# Side-chain replacements in a nanobody against a trigger factor C-terminal domain-containing protein

The nanobody covers a largely helical surface of its target, a trigger factor C-terminal domain-containing protein. This surface mixes aliphatic side chains with polar and acidic ones, and extends onto neighbouring loops.

Target sequence: MNDNQHTQVNIQATMITKAQLSSVGINLPDDQAQALIQHVEDTVNERISEEIVDSLDDAQLAELVALQGDDVPAEQVEAWIRERVPEYDEIIEDNVTIVLGELVENSEAIQQQ

Starting nanobody sequence: QVQLVESGGGLVQAGGSLRLSCAASGSITSETIMGWYRQAPGKQRELVAAIIHSGFTEYGDFVKGRFTISRGNAKNTVYLQMNSLSVEDTAVYYCAALLLRLLGDNQEYWGQGTQVTVSS

Computed backbone of the complex, before any changes:
Amino acid sequence: MNDNQHTQVNIQATMITKAQLSSVGINLPDDQAQALIQHVEDTVNERISEEIVDSLDDAQLAELVALQGDDVPAEQVEAWIRERVPEYDEIIEDNVTIVLGELVENSEAIQQQ
Amino acid sequence: QVQLVESGGGLVQAGGSLRLSCAASGSITSETIMGWYRQAPGKQRELVAAIIHSGFTEYGDFVKGRFTISRGNAKNTVYLQMNSLSVEDTAVYYCAALLLRLLGDNQEYWGQGTQVTVSS
Repeated sequence: MNDNQHTQVNIQATMITKAQLSSVGINLPDDQAQALIQHVEDTVNERISEEIVDSLDDAQLAELVALQGDDVPAEQVEAWIRERVPEYDEIIEDNVTIVLGELVENSEAIQQQ
Repeated sequence: QVQLVESGGGLVQAGGSLRLSCAASGSITSETIMGWYRQAPGKQRELVAAIIHSGFTEYGDFVKGRFTISRGNAKNTVYLQMNSLSVEDTAVYYCAALLLRLLGDNQEYWGQGTQVTVSS
């Protein structure tokens, strides 16, 4: 039984959490923390998506488009990417590190208010 | 959250042209796959055209060079220029956005659809 037709396609990789913000020294009220988490996730996803798309050739991009439009489960899309982009895990980890580092610099400026 | 609003559908004579527009709002990454799909009564939804922010485009086989997808400037808008329309192009056309989210929830968004009717 295939159940991928019943829900939106979800790729559940790694989520940025309030604990991760705390681990890099960022402590904000919950409302501000949630807004910041959303911004970080959007920024990381943009960086990762750009790197992944840049590493694929035109034939692979056509396959990605077809996968995305056919209600394929998110884990299947992730597996497809991993097979074609061997540096996948490194791309994610590096970009999370970069964005959190930039965030720490910016939050120090904000907290000095 | 992404919201998609289509416009530009309507009635057109065979051989004519239409331009569909889709305005996206909310959180859009530059690597979002945006596209147009169509569905005629009793048929499965099929890809018409897709575009990635990098400029890569892909078209359904039936398009045969008649349609062009493009992206508007900073407004997260995509267009579908449809030329040399025939009765077989009659369908509801849907704008879609797939956010390639590898961190957090992956999301697929669809507009309400706009009717394109081609008369002979």

All structures and binding outcomes here are computed, and none comes from a measurement. Residues are numbered sequentially along each chain, without an antibody numbering scheme, and every replacement is in the binder.

## Design 1: E31→A

Binder E31, in CDR1, lies against target S49, E50 and V53, with its carboxylate near that of E50. With alanine there, predicted affinity rises, and this becomes the best design so far. A31 still touches target S49 and V53, although binder L100 loses a backbone hydrogen bond to S49. Relief of charge repulsion is the likely benefit.

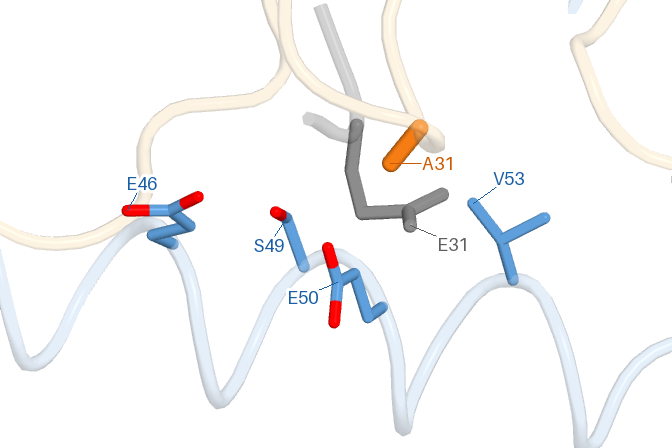
E31→A beside target S49, E50 and V53, with the old side chain gray, the new one orange and target residues blue. Each close-up shows one of several predicted models, with close polar atoms joined by dashes; only those that persist from model to model count as bonds in the text.

## Design 2: R101→H

In CDR3, R101 forms a salt bridge with target D42 and rests on N45. Histidine leaves predicted affinity about the same, and arginine stays. H101 lacks the salt bridge and only grazes N45, which suggests that this ion pair contributes little.

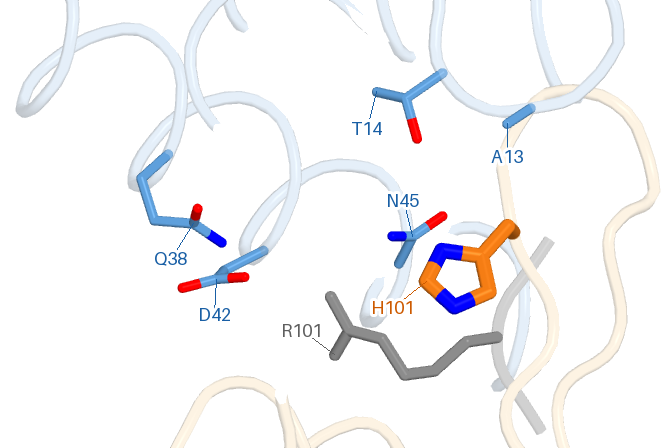
R101→H with target T14, D42 and N45.

## Design 3: F56→D and L98→F

F56 in CDR2 covers target D58, L61 and A62, while L98 in CDR3 meets target Q68. The pair is predicted to destabilize the complex severely and is dropped. No reliable binding geometry emerges. Aspartate could repel target D58 and phenylalanine could crowd Q68, but their effects cannot be separated.

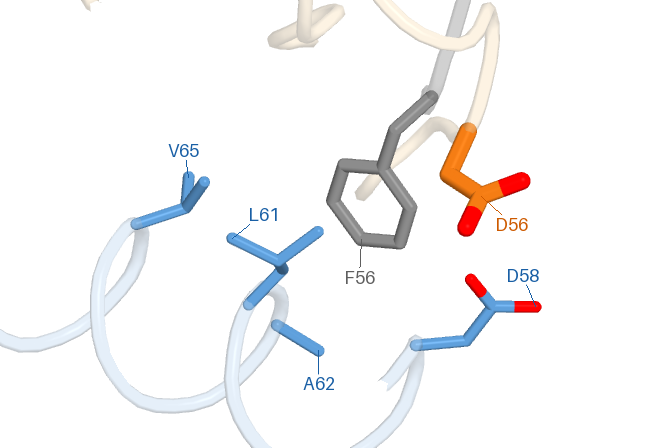
F56→D with target D58, L61, A62 and V65.

## Design 4: F56→G

This replacement removes the ring that lies over target D58, L61 and A62. The design underperforms in silico, so F56 remains. The binder's placement is uncertain, but lost nonpolar contact and a more flexible CDR2 are plausible causes.

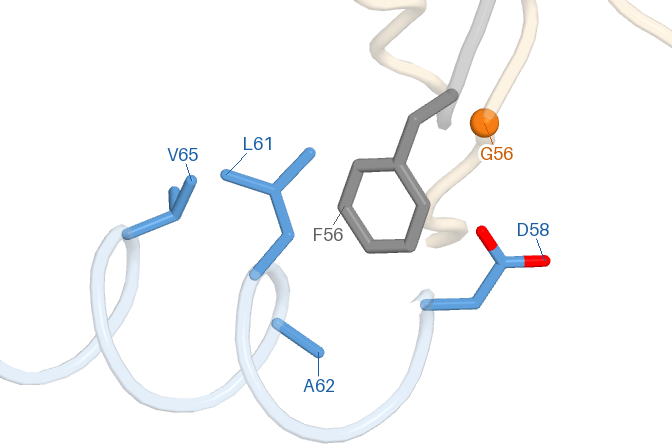
F56→G near target D58, L61 and A62.

## Design 5: L100→V

L100 in CDR3 sits against target S49. The predicted effect of valine is negative, and leucine is kept. V100 makes a backbone hydrogen bond to S49 but gives up the packing there, perhaps because its shorter, branched side chain fills the space less well.

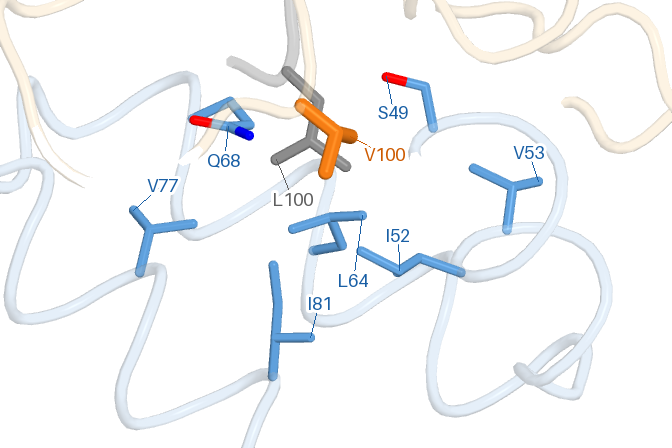
L100→V among target S49, I52, V53 and I81.

## Design 6: F56→M

Methionine offers a flexible nonpolar chain in place of the ring on target D58, L61 and A62. By the model, this design is less likely to bind, and it is set aside. Its contacts cannot be assigned with confidence, but the result suggests that hydrophobicity alone is insufficient here.

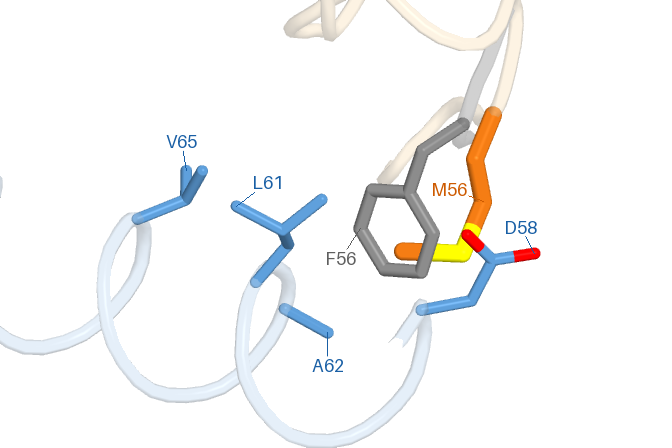
F56→M facing target D58, L61 and A62.

## Design 7: E58→W, L100→N and L103→Y

Binder E58 in CDR2 grazes target A62, and L100 touches target S49. L103 in CDR3 lies along target E41, V44 and N45, with a backbone hydrogen bond to N45. Predicted affinity falls sharply, and all three replacements are discarded. The model finds no dependable arrangement for the complex. Added bulk or the new polarity at position 100 could be responsible.

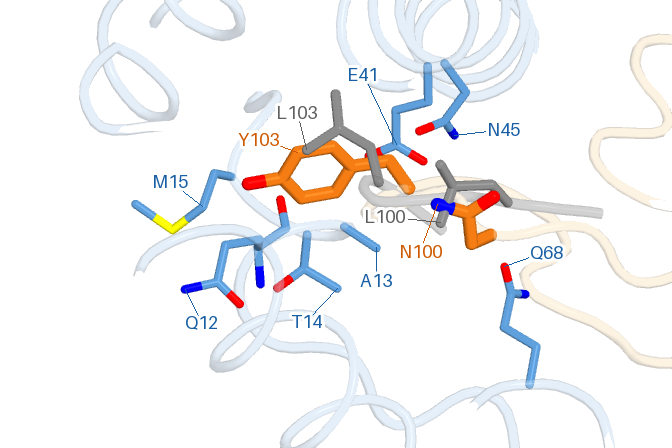
L103→Y and L100→N, laid onto the earlier design's pose, with target T14, E41, N45 and Q68.

## Design 8: E58→V

Here binder E58, with its marginal contact to target A62, changes alone. The design underperforms the best design so far in silico, so glutamate stays. The new pose is uncertain, and so light an original contact does not explain the loss.

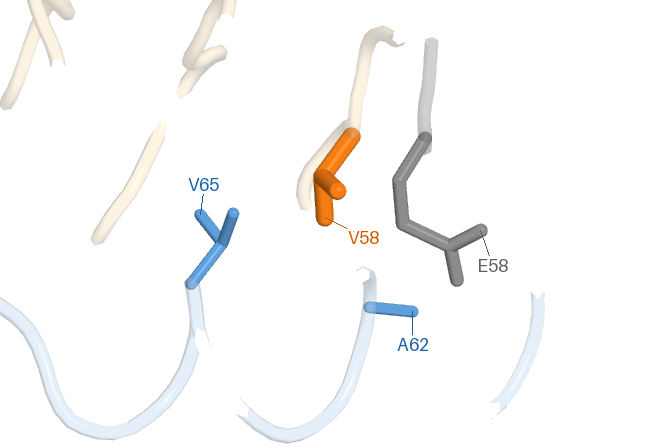
Binder E58→V beside target A62 and V65.

## Design 9: T29→S and G104→L

T29 in CDR1 rests on target E46, and G104 in CDR3 just reaches target A13. Together the replacements are predicted to stabilize the complex, and both carry forward. S29 and L104 only brush target E46 and A74, respectively. Binder H53 gains contact with target S49, while R101 loses its salt bridge to target D42 and L103 its hydrogen bond to target N45. These mixed changes offer no clear explanation.

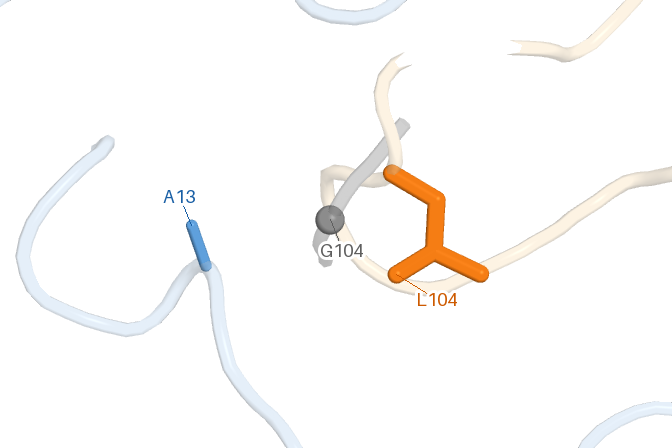
G104→L near target A13, with the old binder laid onto the new pose.

## Design 10: L102→Y

L102 in CDR3 contacts the nonpolar target residues I48 and I92. Tyrosine has a positive predicted effect and joins the best design so far. Y102 keeps those contacts, adds target V44 and N45, and bonds to N45 through its backbone. Binder H53 also gains a hydrogen bond to target S49, and R101 regains its salt bridge. The benefit may reflect better seating of the loops as much as the ring itself.

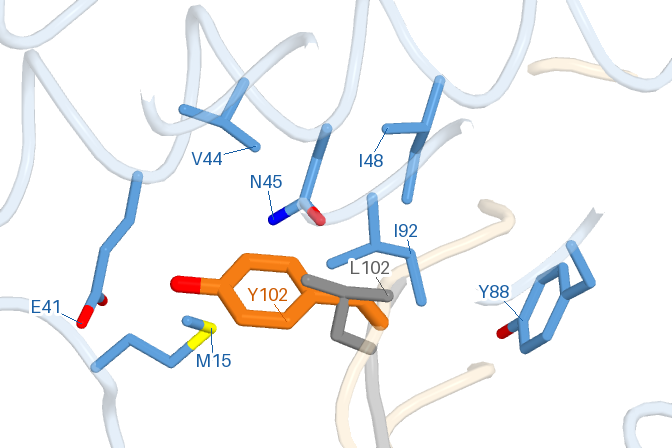
L102→Y among target V44, N45, I48 and I92.

## Design 11: Y102→A, L104→G and D105→G

Within CDR3, Y102 touches target V44, N45, I48 and I92, L104 now contacts and hydrogen-bonds to target E78, and D105 has no consistent partner. Predicted affinity rises, and all three replacements are retained.

A102 preserves the backbone bond to target N45 and the contacts with I48 and I92, while neither glycine engages the target steadily. Binder L103 gains packing against target E41 and V44, and framework Y37 against target Q68. Binder T32 loses a hydrogen bond to target S49, and E108 its contact with Q68. A more flexible, less acidic loop may fit this acidic target better, though no single replacement can be credited.

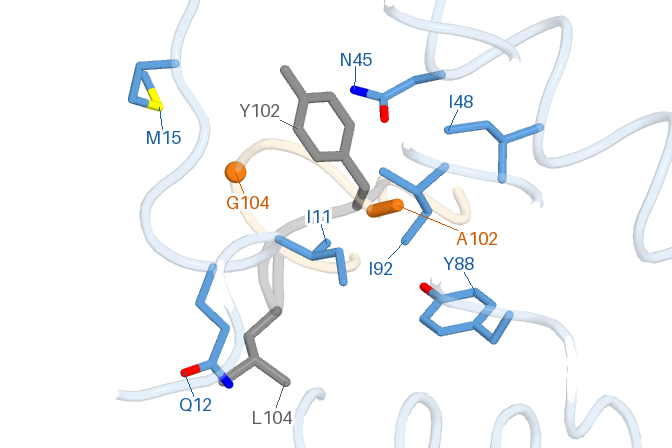
Y102→A and L104→G with target M15, N45, I48 and I92.

## Design 12: H53→G and E108→R

H53 in CDR2 hydrogen-bonds to target S49 and touches E50 and V53. E108 in CDR3 sits near the like-charged target D71. This design outperforms the best design so far in silico and takes its place.

R108 forms a salt bridge with target D71, hydrogen-bonds to the backbone of D71 and V72, and lies against V72. G53 makes no lasting contact, but binder S29 settles onto target E46 and A31 onto target S49 and E50, while L100 loses packing against target I81. Removing the repulsion at D71 plausibly helps, as may the closer fit of CDR1.

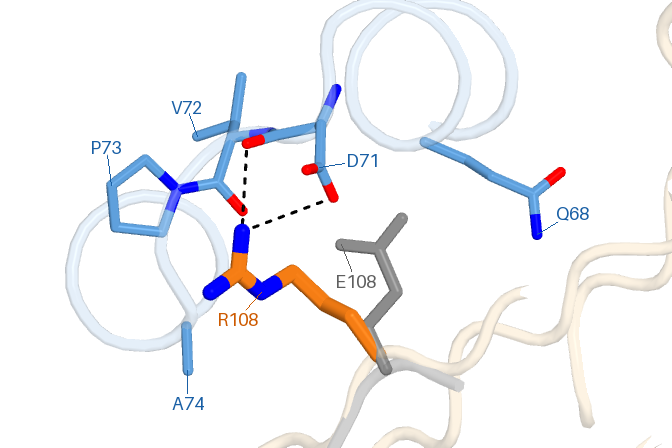
E108→R beside target Q68, D71 and V72.

## Design 13: F56→E

Glutamate replaces the ring that spans target D58, L61 and A62. The predicted effect is strongly negative, and F56 is kept. E56 still touches D58 and L61 but no longer A62, and its charge lies near D58. Repulsion probably compounds the loss of the ring.

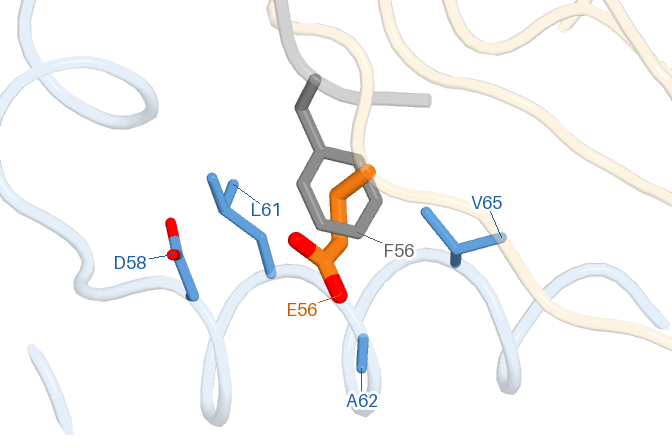
F56→E with target D58, L61 and A62.

## Design 14: L103→W

L103 now contacts target T14, I16, E41, V44 and N45. Tryptophan makes the nanobody less likely to bind, by the model, and is not adopted. W103 reaches target M15, V96 and the backbone of A13, but loses I16 and the hydrogen bond to N45. Binder R101, A102 and G104 also lose their links to target D42, I48 and T14, respectively. The large indole appears to displace the surrounding loop.

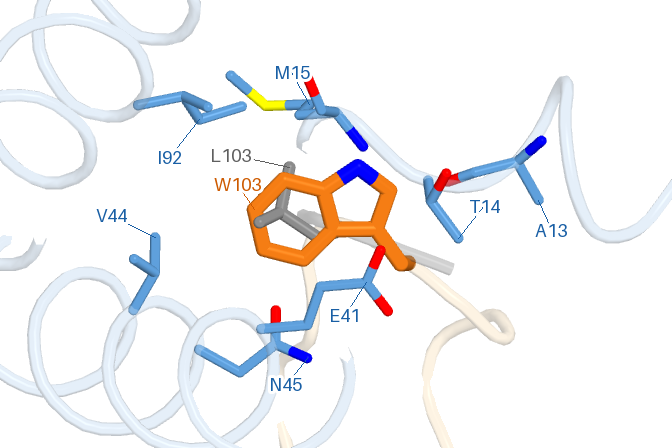
L103→W among target A13, T14, M15, V44 and N45.

## Design 15: F56→L

Leucine puts a branched aliphatic group where F56 meets target D58, L61 and A62. Predicted affinity falls, so phenylalanine stays. L56 misses A62, framework Y37 loses hydrogen bonds to target V65 and Q68, and framework L47 parts from V65. The ring may help position the adjacent framework against the target.

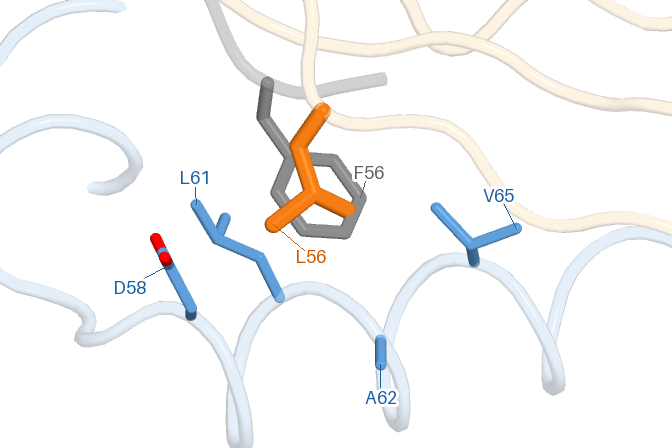
F56→L near target D58, L61, A62 and V65.

## Design 16: L100→V and A102→Y

L100 sits loosely among target residues including S49, I52 and I81, while A102 touches target I48, Y88 and I92. The combination underperforms by a wide margin in silico and is rejected.

V100 contacts target I52, and Y102 adds target V9 and M15. However, binder S29 loses target E46, L103 loses target I16, and A96 loses its backbone bond to target Q68. Valine alone is unfavorable in design 5, whereas tyrosine is favorable against leucine in design 10, so the ring's value may depend on the surrounding loop.

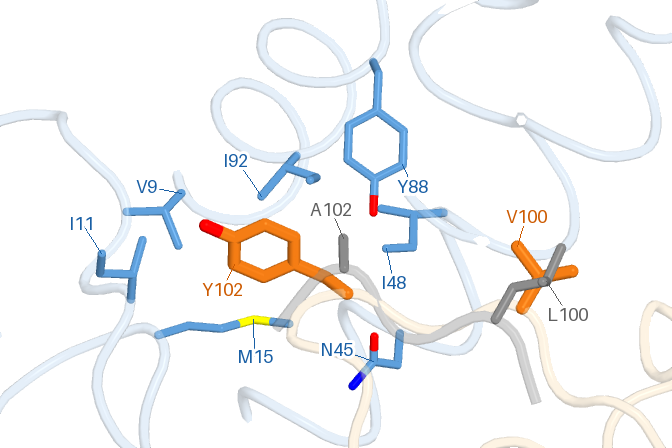
A102→Y and L100→V with target V9, M15, I48 and Y88.

## Design 17: F56→Y and A102→K

F56 lies on target D58, L61 and A62, and A102 faces target I48, Y88 and I92. These replacements are predicted to destabilize the complex, and neither is kept. Y56 retains the ring's contacts. K102 forms a salt bridge with target E78, but approaches the positive target R82 and leaves I48 and Y88. Lysine may suit this nonpolar patch poorly, although a cost from the tyrosine hydroxyl cannot be excluded.

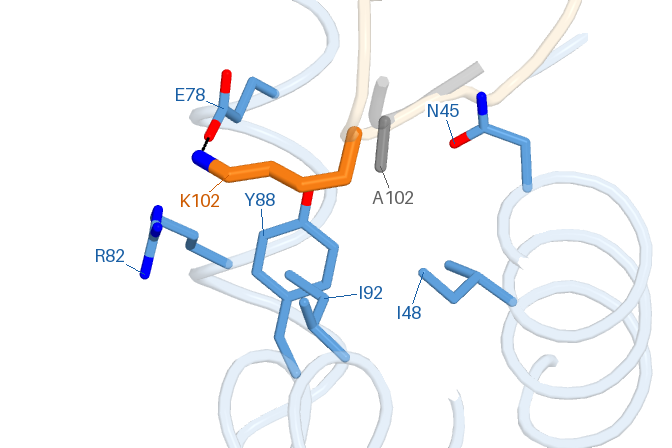
A102→K with target I48, E78, R82 and I92.

## Design 18: R108→F

R108 pairs with target D71 and bonds to the backbone of D71 and V72. The predicted effect of phenylalanine is roughly neutral, and arginine remains. F108 instead lies against target Q68, V72, A74 and V77, while binder A96 loses its bond to Q68 and N106 its packing against A74. Nonpolar contact seems to compensate for the lost polar interactions.

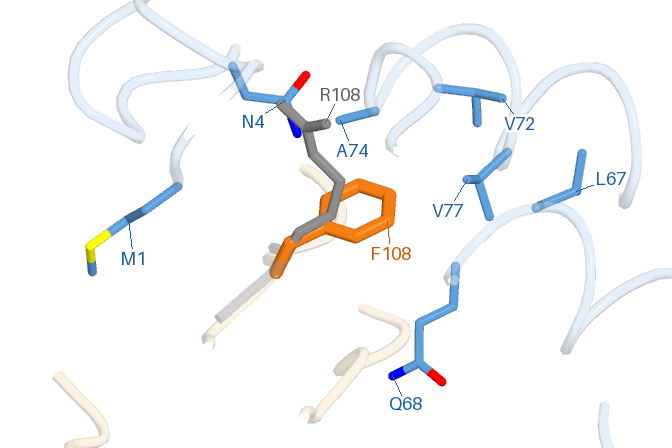
R108→F among target Q68, V72, A74 and V77.

## Design 19: L100→I and L103→K

L100 lightly touches the area around target S49, I52 and I81, and L103 lies against target T14, I16, E41, V44 and N45. Predicted affinity falls, and both leucines stay. I100 packs more closely, but K103 leaves the leucine's site and makes only glancing contacts. Binder G104 trades its backbone bond to target T14 for one to E78. The cost of burying a charge may drive this rearrangement, though neither replacement is tested alone.

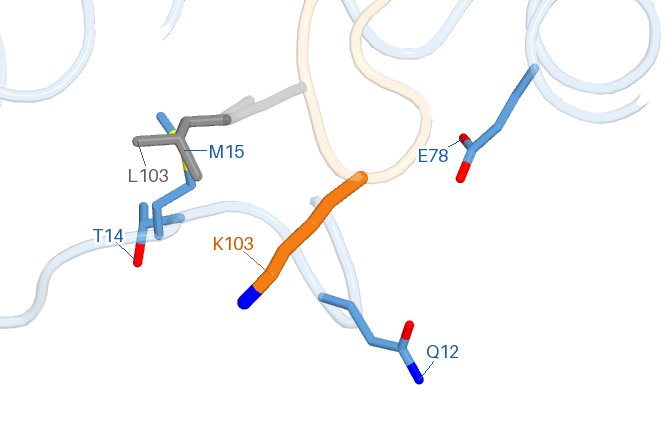
L103→K with target Q12, T14, M15 and E78, with the old binder laid onto the new pose.

## The best design and what the target favors

Design 12 is the best overall. It carries T29→S, E31→A, H53→G, L102→A, D105→G and E108→R, far outperforms the starting nanobody in silico, and has a confidently predicted interface.

Final sequence: QVQLVESGGGLVQAGGSLRLSCAASGSISSATIMGWYRQAPGKQRELVAAIIGSGFTEYGDFVKGRFTISRGNAKNTVYLQMNSLSVEDTAVYYCAALLLRALGGNQRYWGQGTQVTVSS

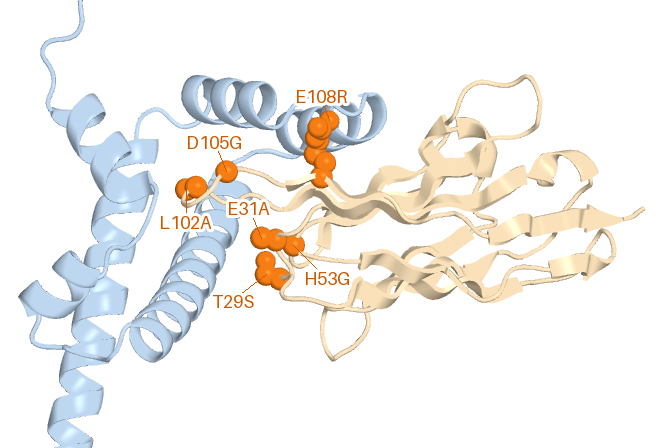
The final complex, with the target pale blue, the binder pale orange and side chains that differ from the start as orange spheres.

The predictions favor nonpolar side chains of particular shapes at the main contacts. Binder position 56 prefers phenylalanine against target D58, L61 and A62, and leucine fares best at positions 100 and 103. Alanine suffices at 102, where the backbone, like that of 103, bonds to target N45. Binder I33, Y37, L47 and I52 cover the target stretch from L61 to G69, although they are never varied.

The predictions also favor removing acidic side chains that face target acids. Alanine suits binder position 31 near target E50, and either arginine or phenylalanine serves at 108 near target D71. This does not extend to binder E58, which fares better than valine. The choices to avoid are acidic or non-aromatic residues at 56, valine at 100, tryptophan at 103 and, less certainly, lysine at 102 or 103.